# Nanobody mutations against a GAF domain protein from Nostocales

The nanobody covers a patch of helix, strand and loop on its target, a GAF domain-containing protein from Nostocales. The patch mixes exposed nonpolar side chains with charged ones and with accessible stretches of backbone. All structures and binding outcomes here come from a prediction model, and none has been measured.

Target sequence, which may be one domain of the full protein: MEKTAELTYPLTVNDTVFPHFVLENLLSVLLDCIRQVMNVDTITILLPTKSGQQLAVCATIGLEEEIVEAVRIPIGQGFAGRIAASGKQMIVDDLSKVEVVSPILRNKGIQSMIGVPLLLKEGASGVFHVGTFRHCEFTKDDVQRLQLVGDRIGSAIEPFVTDILET

Starting nanobody (VHH, 121 residues): QVQLVESGGGSVQAGGSLRLSCAASGVIDGINVMGWFRQAPGKQREFVAAINVPTGRTYYADSVKGRFTITRDNAKNTMYLQMDSLKPEDTAVYYCNATETDEDGKPYSYWGQGTQVTVSS

Predicted structure:
Amino acid sequence: MEKTAELTYPLTVNDTVFPHFVLENLLSVLLDCIRQVMNVDTITILLPTKSGQQLAVCATIGLEEEIVEAVRIPIGQGFAGRIAASGKQMIVDDLSKVEVVSPILRNKGIQSMIGVPLLLKEGASGVFHVGTFRHCEFTKDDVQRLQLVGDRIGSAIEPFVTDILET
Amino acid sequence: QVQLVESGGGSVQAGGSLRLSCAASGVIDGINVMGWFRQAPGKQREFVAAINVPTGRTYYADSVKGRFTITRDNAKNTMYLQMDSLKPEDTAVYYCNATETDEDGKPYSYWGQGTQVTVSS
């Protein structure tokens, strides 16, 4: 049965609650498709908070507890935070050897990850990452494919992220 | 391959100021982000501040934002942490950190040995 690919993050545009379920459904379907095509177990989009100092999970398959627990990742710390701070892609073959801020992520059983920056307007950077419960030697092609997808996602969600950042 | 040396720690009364320095040497051309972390006795190491080396963009933990300022002197390859309005809760060993990502996307992290900051009430 469906493993709750639903997105629960509400969006507000011009003081009006946007019909969030349309965006949630589209992202959920897209993320699940990418997860299956790339043969990965988790897939997550993080966006910068209004202050620009932290990341929050916007959408995920596999790390839904991070949304429920309102996990925040300092930009500059850990896997996702360092991607956002540097603007550089990362490949991690063994996650146990890399700092991770979220105890939910640490304890999920993820062994390998790749992540890419989500480039947004105003110089802000989100993060798009995938992970596997098995050891996986991700290639440069895998990272490049993830980045291409991330660029399209970033362009599509940019108008909503800008409104969130301003509020 | 990268060496980081902190300096500037010491003891100060609450409300006072200190400036920490972190000098980077070795093969430093690949360093993307530098930052400060701290660890109080019996606590886990926590993030304080970071700076993107190429762009100069800065990031701060909520607990220090508005009181601490991270800067970098590119010519000297030295990062600074200006700590103002110090509180007893800021007492910790402060560590300099630098990270790079190689051409294959693999991350590397380097740490200094730490410098003690003690803030008396």

Residues are numbered sequentially along each chain, so the nanobody's numbers do not follow an antibody scheme.

In the starting model, CDR1 and CDR2 gather around the target's helical residues A85 and S86. Framework residues F37 and F47 cover the target loop from P74 to Q77, while Y60 and K65 meet the target's Q53. CDR3 lies along the target strand M90–V92 and reaches R82, D93 and K140.

Each variant is compared with the parent, meaning the best design up to that point. Mutations are always in the nanobody.

## P107V

P107V is much less likely to bind than the parent, by the model. The CDR3 proline rests against the target's M90 and V92. With valine in its place, the model cannot position the nanobody with confidence, so there are no reliable new contacts to examine. Valine is nonpolar and similar in size, but it lacks the ring that restricts proline's backbone. The loop may depend on that restriction to lie along the strand.

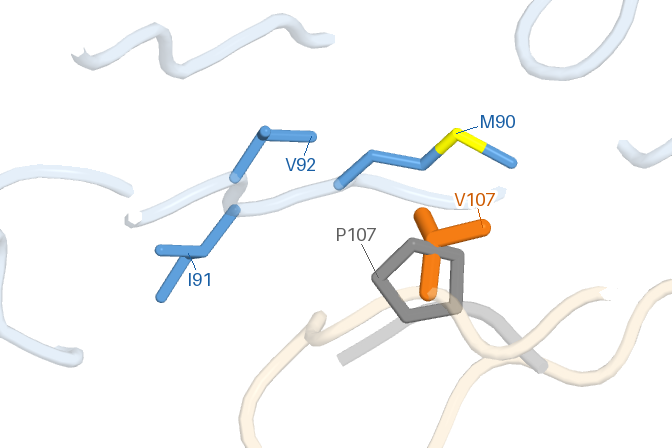
P107V beside target residues M90, I91 and V92, with the old side chain in gray, the new one in orange and the target's residues in blue. These views use one predicted model apiece and draw its polar contacts as dashes; the description keeps to bonds found in a majority of the models.

## Y59Q

The calculation strongly disfavors Y59Q. In the parent, this CDR2 tyrosine lies against the target's I75 and A85, spanning a loop and a helix. The variant has no dependable binding geometry. A flexible, polar glutamine is probably a poor substitute for a broad aromatic ring over these nonpolar side chains.

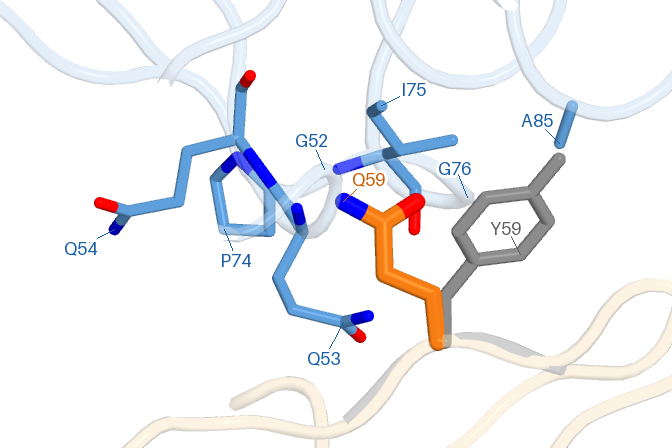
Y59Q laid onto the parent's pose, with target residues G52, Q53, Q54, P74, I75, G76 and A85.

## N32K

N32K gives a far poorer predicted binder. The CDR1 asparagine sits against the target's S86 and K88, and the model finds no convincing complex once it becomes lysine. A longer, positively charged side chain next to K88 could bring both crowding and repulsion, although this variant cannot distinguish the two.

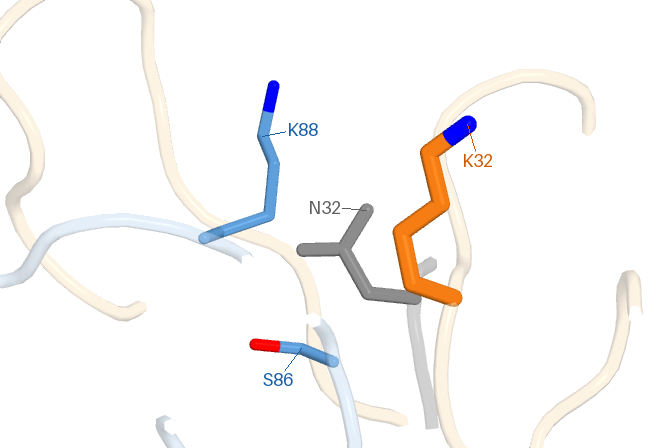
N32K with target residues S86 and K88.

## P107S

With P107S the nanobody is less likely to bind, by the model, though the drop is smaller than with valine. Serine keeps proline's contact with the target's M90 but loses V92. Nearby, the nanobody's D104 loses both its packing and its salt bridge with the target's K140.

These changes suggest that proline supplies nonpolar surface and also shapes the surrounding loop. Since polar serine does less harm than valine, hydrophobicity alone cannot be the requirement. Valine's branching close to the backbone may be an additional obstacle.

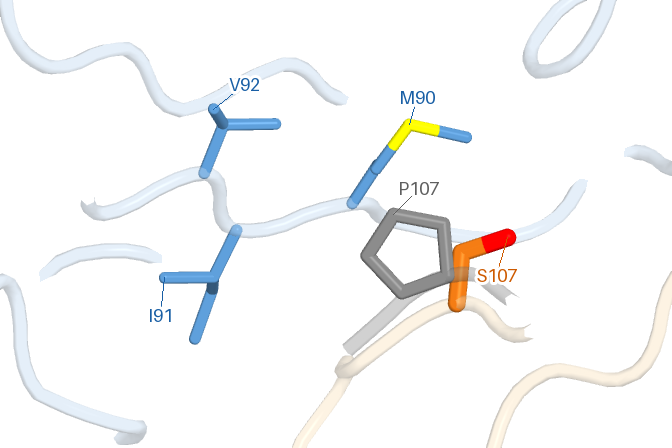
P107S with target residues M90, I91 and V92.

## E103D

E103D is heavily disfavored by the calculation. The CDR3 glutamate only grazes the target's K140, yet shortening it by one methylene group leaves the nanobody without a reliable placement. The contacts do not explain so large an effect. One possibility is that a negative charge held closer to the backbone disturbs a loop that already carries the acidic D102 and D104.

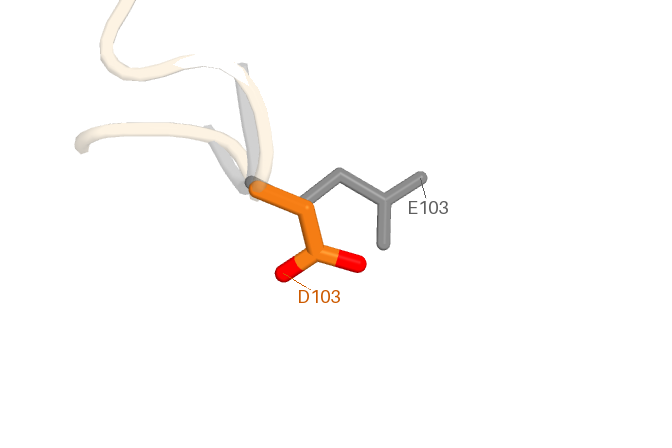
E103D, with no target residue close enough to be drawn.

## V33T

V33T makes the nanobody a much poorer predicted binder. The CDR1 valine nestles against the target's A85 and S86, and the threonine variant yields no trustworthy complex. Threonine has almost the same shape but exchanges a methyl group for a hydroxyl. The likely cost is a polar group buried against the helix without a good hydrogen-bond partner.

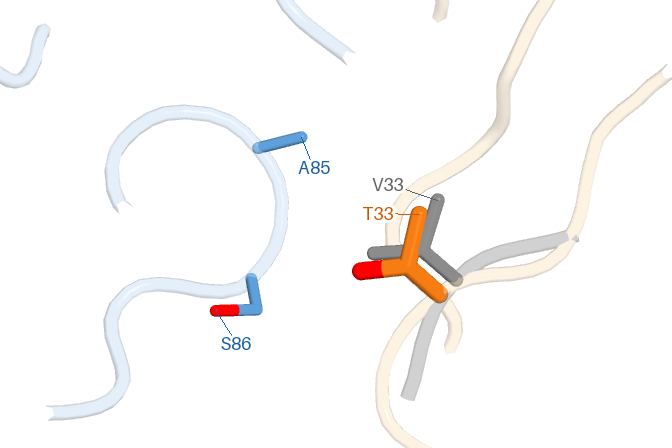
V33T with target residues A85 and S86.

## S109T

By the model, S109T is far less likely to bind. This CDR3 serine makes only marginal contact with the target's R82, and with threonine the binding arrangement becomes uncertain. The added methyl group might crowd the arginine or alter the local backbone, but such a faint contact offers little explanation. The starting design remains the parent.

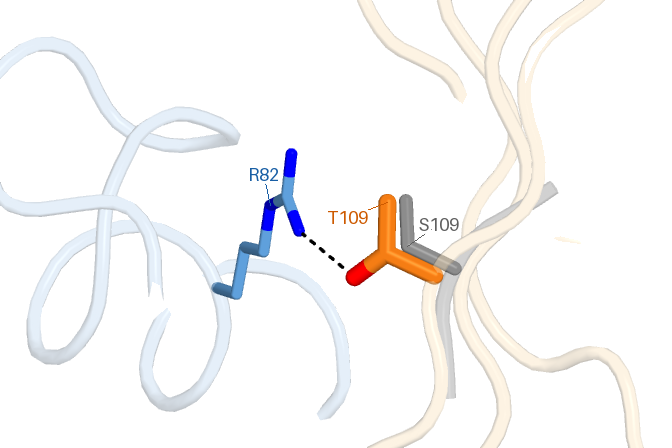
S109T with target residue R82.

## E103P

E103P is a much better predicted binder. Where glutamate merely brushed the target's K140, proline accepts a hydrogen bond from it through the backbone. Other contacts disappear: the nanobody's D104 gives up its packing and salt bridge with K140, and its N32 no longer touches the target's K88.

A large gain alongside these losses is hard to explain from contacts alone. Proline may steady the loop, or the benefit may come from removing one charge from a run of acidic residues. The latter would fit the poor result with aspartate, which keeps the charge. E103P is carried forward as the new parent.

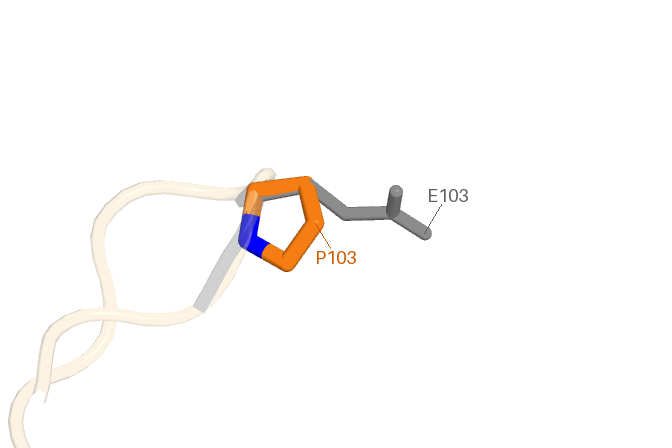
E103P, with no target residue near enough to appear.

## N97S

The calculation weighs heavily against N97S. In the current parent, N97 at the base of CDR3 forms a hydrogen bond with the target's R82. The serine variant cannot be placed with any certainty. Serine can also form hydrogen bonds, but it is shorter and may not reach the arginine as the asparagine amide does.

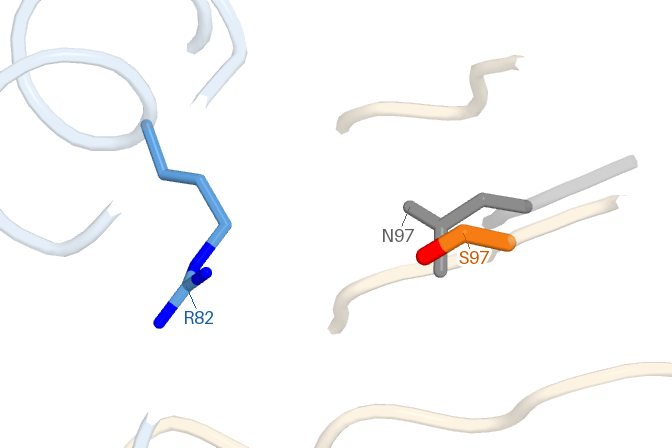
N97S with target residue R82.

## P107V revisited

Added to the E103P parent, P107V is again a far poorer predicted binder. The parent's proline still lies on the target's M90 and V92, and valine once more leaves the complex unresolved. Whatever E103P contributes to CDR3, it does not appear to replace the ring at position 107.

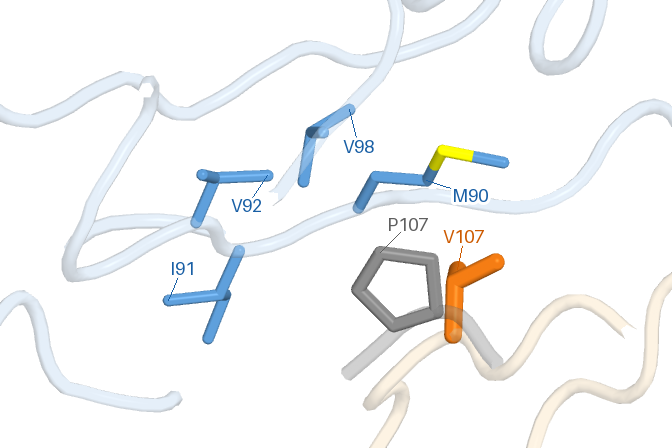
P107V laid onto the parent's pose, with target residues M90, I91, V92 and V98.

## V33T revisited

V33T is strongly disfavored by the calculation on this parent too. As before, valine contacts the target's A85 and S86, while threonine gives no credible pose. The same result in both backgrounds supports the inference that this spot on the helix prefers a nonpolar partner.

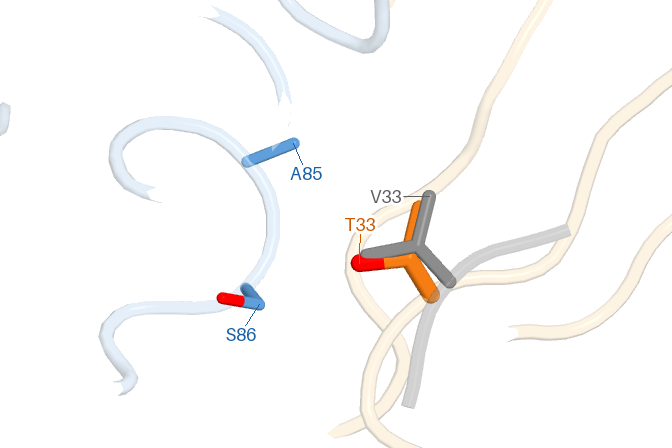
V33T beside target residues A85 and S86.

## G105F

G105F makes the nanobody much more likely to bind, by the model. The CDR3 glycine forms a backbone-to-backbone hydrogen bond with the target's I91 but has no side chain to offer. Phenylalanine keeps that bond and lays its ring among the target's Q89, M90, I91, K140 and V143. It appears to fill vacant space between the strand and a helix, covering nonpolar surface that can include the hydrocarbon portions of glutamine and lysine.

The neighbors adjust as well. The nanobody's D104 regains its packing and salt bridge with the target's K140, while P103 loses its backbone hydrogen bond to that lysine. The parent becomes E103P/G105F.

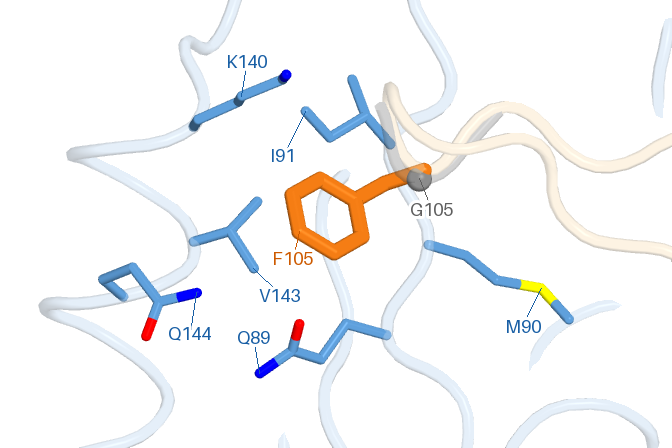
G105F with target residues Q89, M90, I91, K140, V143 and Q144.

## T99F

T99F is a better predicted binder than the parent. The CDR3 threonine touches only the target's R82, whereas phenylalanine reaches both R82 and M90. An aromatic ring suits this pair, since it can lie against arginine's flat guanidinium group or hydrocarbon stem and against methionine's nonpolar side chain.

In exchange, the nanobody's S109 loses a hydrogen bond it makes to R82 in the parent. Its D104 also stops packing against the target's K140, although the salt bridge remains. The added coverage seems to outweigh these losses, and the parent becomes T99F/E103P/G105F.

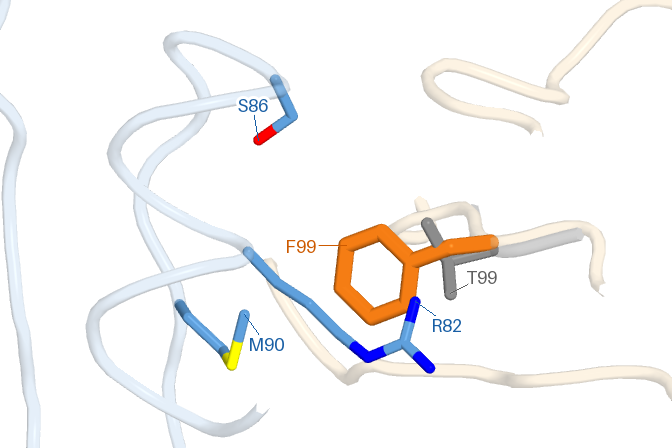
T99F with target residues R82, S86 and M90.

## K106R

K106R is about as likely to bind as the parent, by the model. Lysine and arginine at this CDR3 position both pack against the target's I91 and form a salt bridge with its D93. Each offers a long stem ending in a positive charge, which appears to be enough here. The parent keeps its lysine.

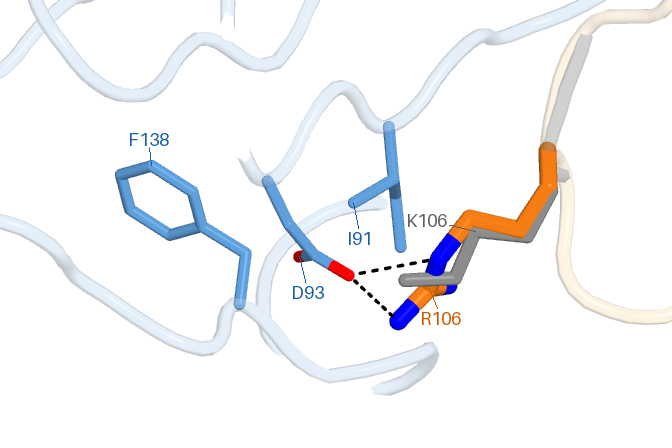
K106R with target residues I91, D93 and F138.

## P103R

The calculation neither favors nor disfavors P103R to any clear degree. In this parent, proline only skims the target's K140. Arginine restores a backbone hydrogen bond to that lysine, with no evident benefit.

Because flexible arginine does about as well as proline, rigidity at position 103 seems unnecessary, at least with both phenylalanines present. The absence of an acidic side chain better fits all the residues tried here, though arginine and the acids are compared in different backgrounds. P103R is not carried forward.

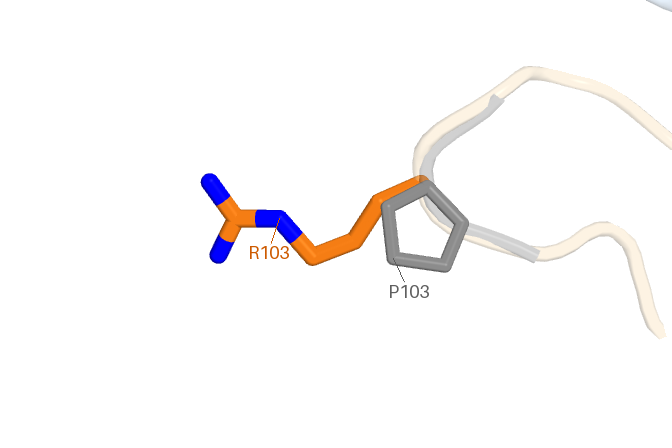
P103R, with no target residue within drawing distance.

## The resulting design

The best design is T99F/E103P/G105F. It is a much better predicted binder than the starting nanobody, and its interface is modelled with confidence. All of its mutations lie in CDR3.

Final sequence: QVQLVESGGGSVQAGGSLRLSCAASGVIDGINVMGWFRQAPGKQREFVAAINVPTGRTYYADSVKGRFTITRDNAKNTMYLQMDSLKPEDTAVYYCNAFETDPDFKPYSYWGQGTQVTVSS

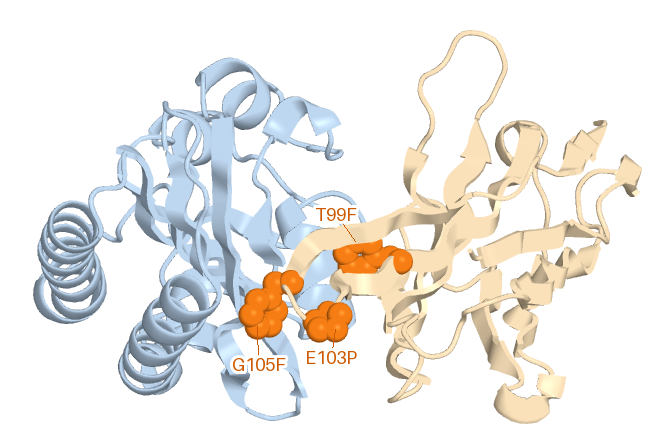
The whole final complex, with the target in pale blue, the nanobody in pale orange and the side chains that differ from the start as orange spheres.

## What this target wants from a binder

The predictions favor a CDR3 that hydrogen-bonds to the backbone of the target's I91 and covers the surface around M90 with rings. The nanobody's F105 fills the space toward the target's K140 and V143, F99 spans R82 and M90, and P107 rests on M90 and V92. Either lysine or arginine serves at position 106, opposite the target's D93. At position 103, proline and arginine fare alike, and acidic residues appear less suitable.

Around the target's helix, the predictions favor keeping the nanobody's nonpolar V33 against A85 and S86, aromatic Y59 over I75 and A85, and the amide of N97 within reach of R82. The final model also retains framework contacts with the target's Q53 and P74–Q77 loop, and hydrogen bonds from the nanobody's N52 and R57 to target backbone, but no variant tests these.

The changes to avoid, according to the model, are polar replacements at nanobody positions 33 and 59, lysine at 32 beside the target's K88, serine at 97, and loss of proline at 107. Even conservative mutations at lightly contacting positions, such as E103D and S109T, can sharply reduce predicted binding.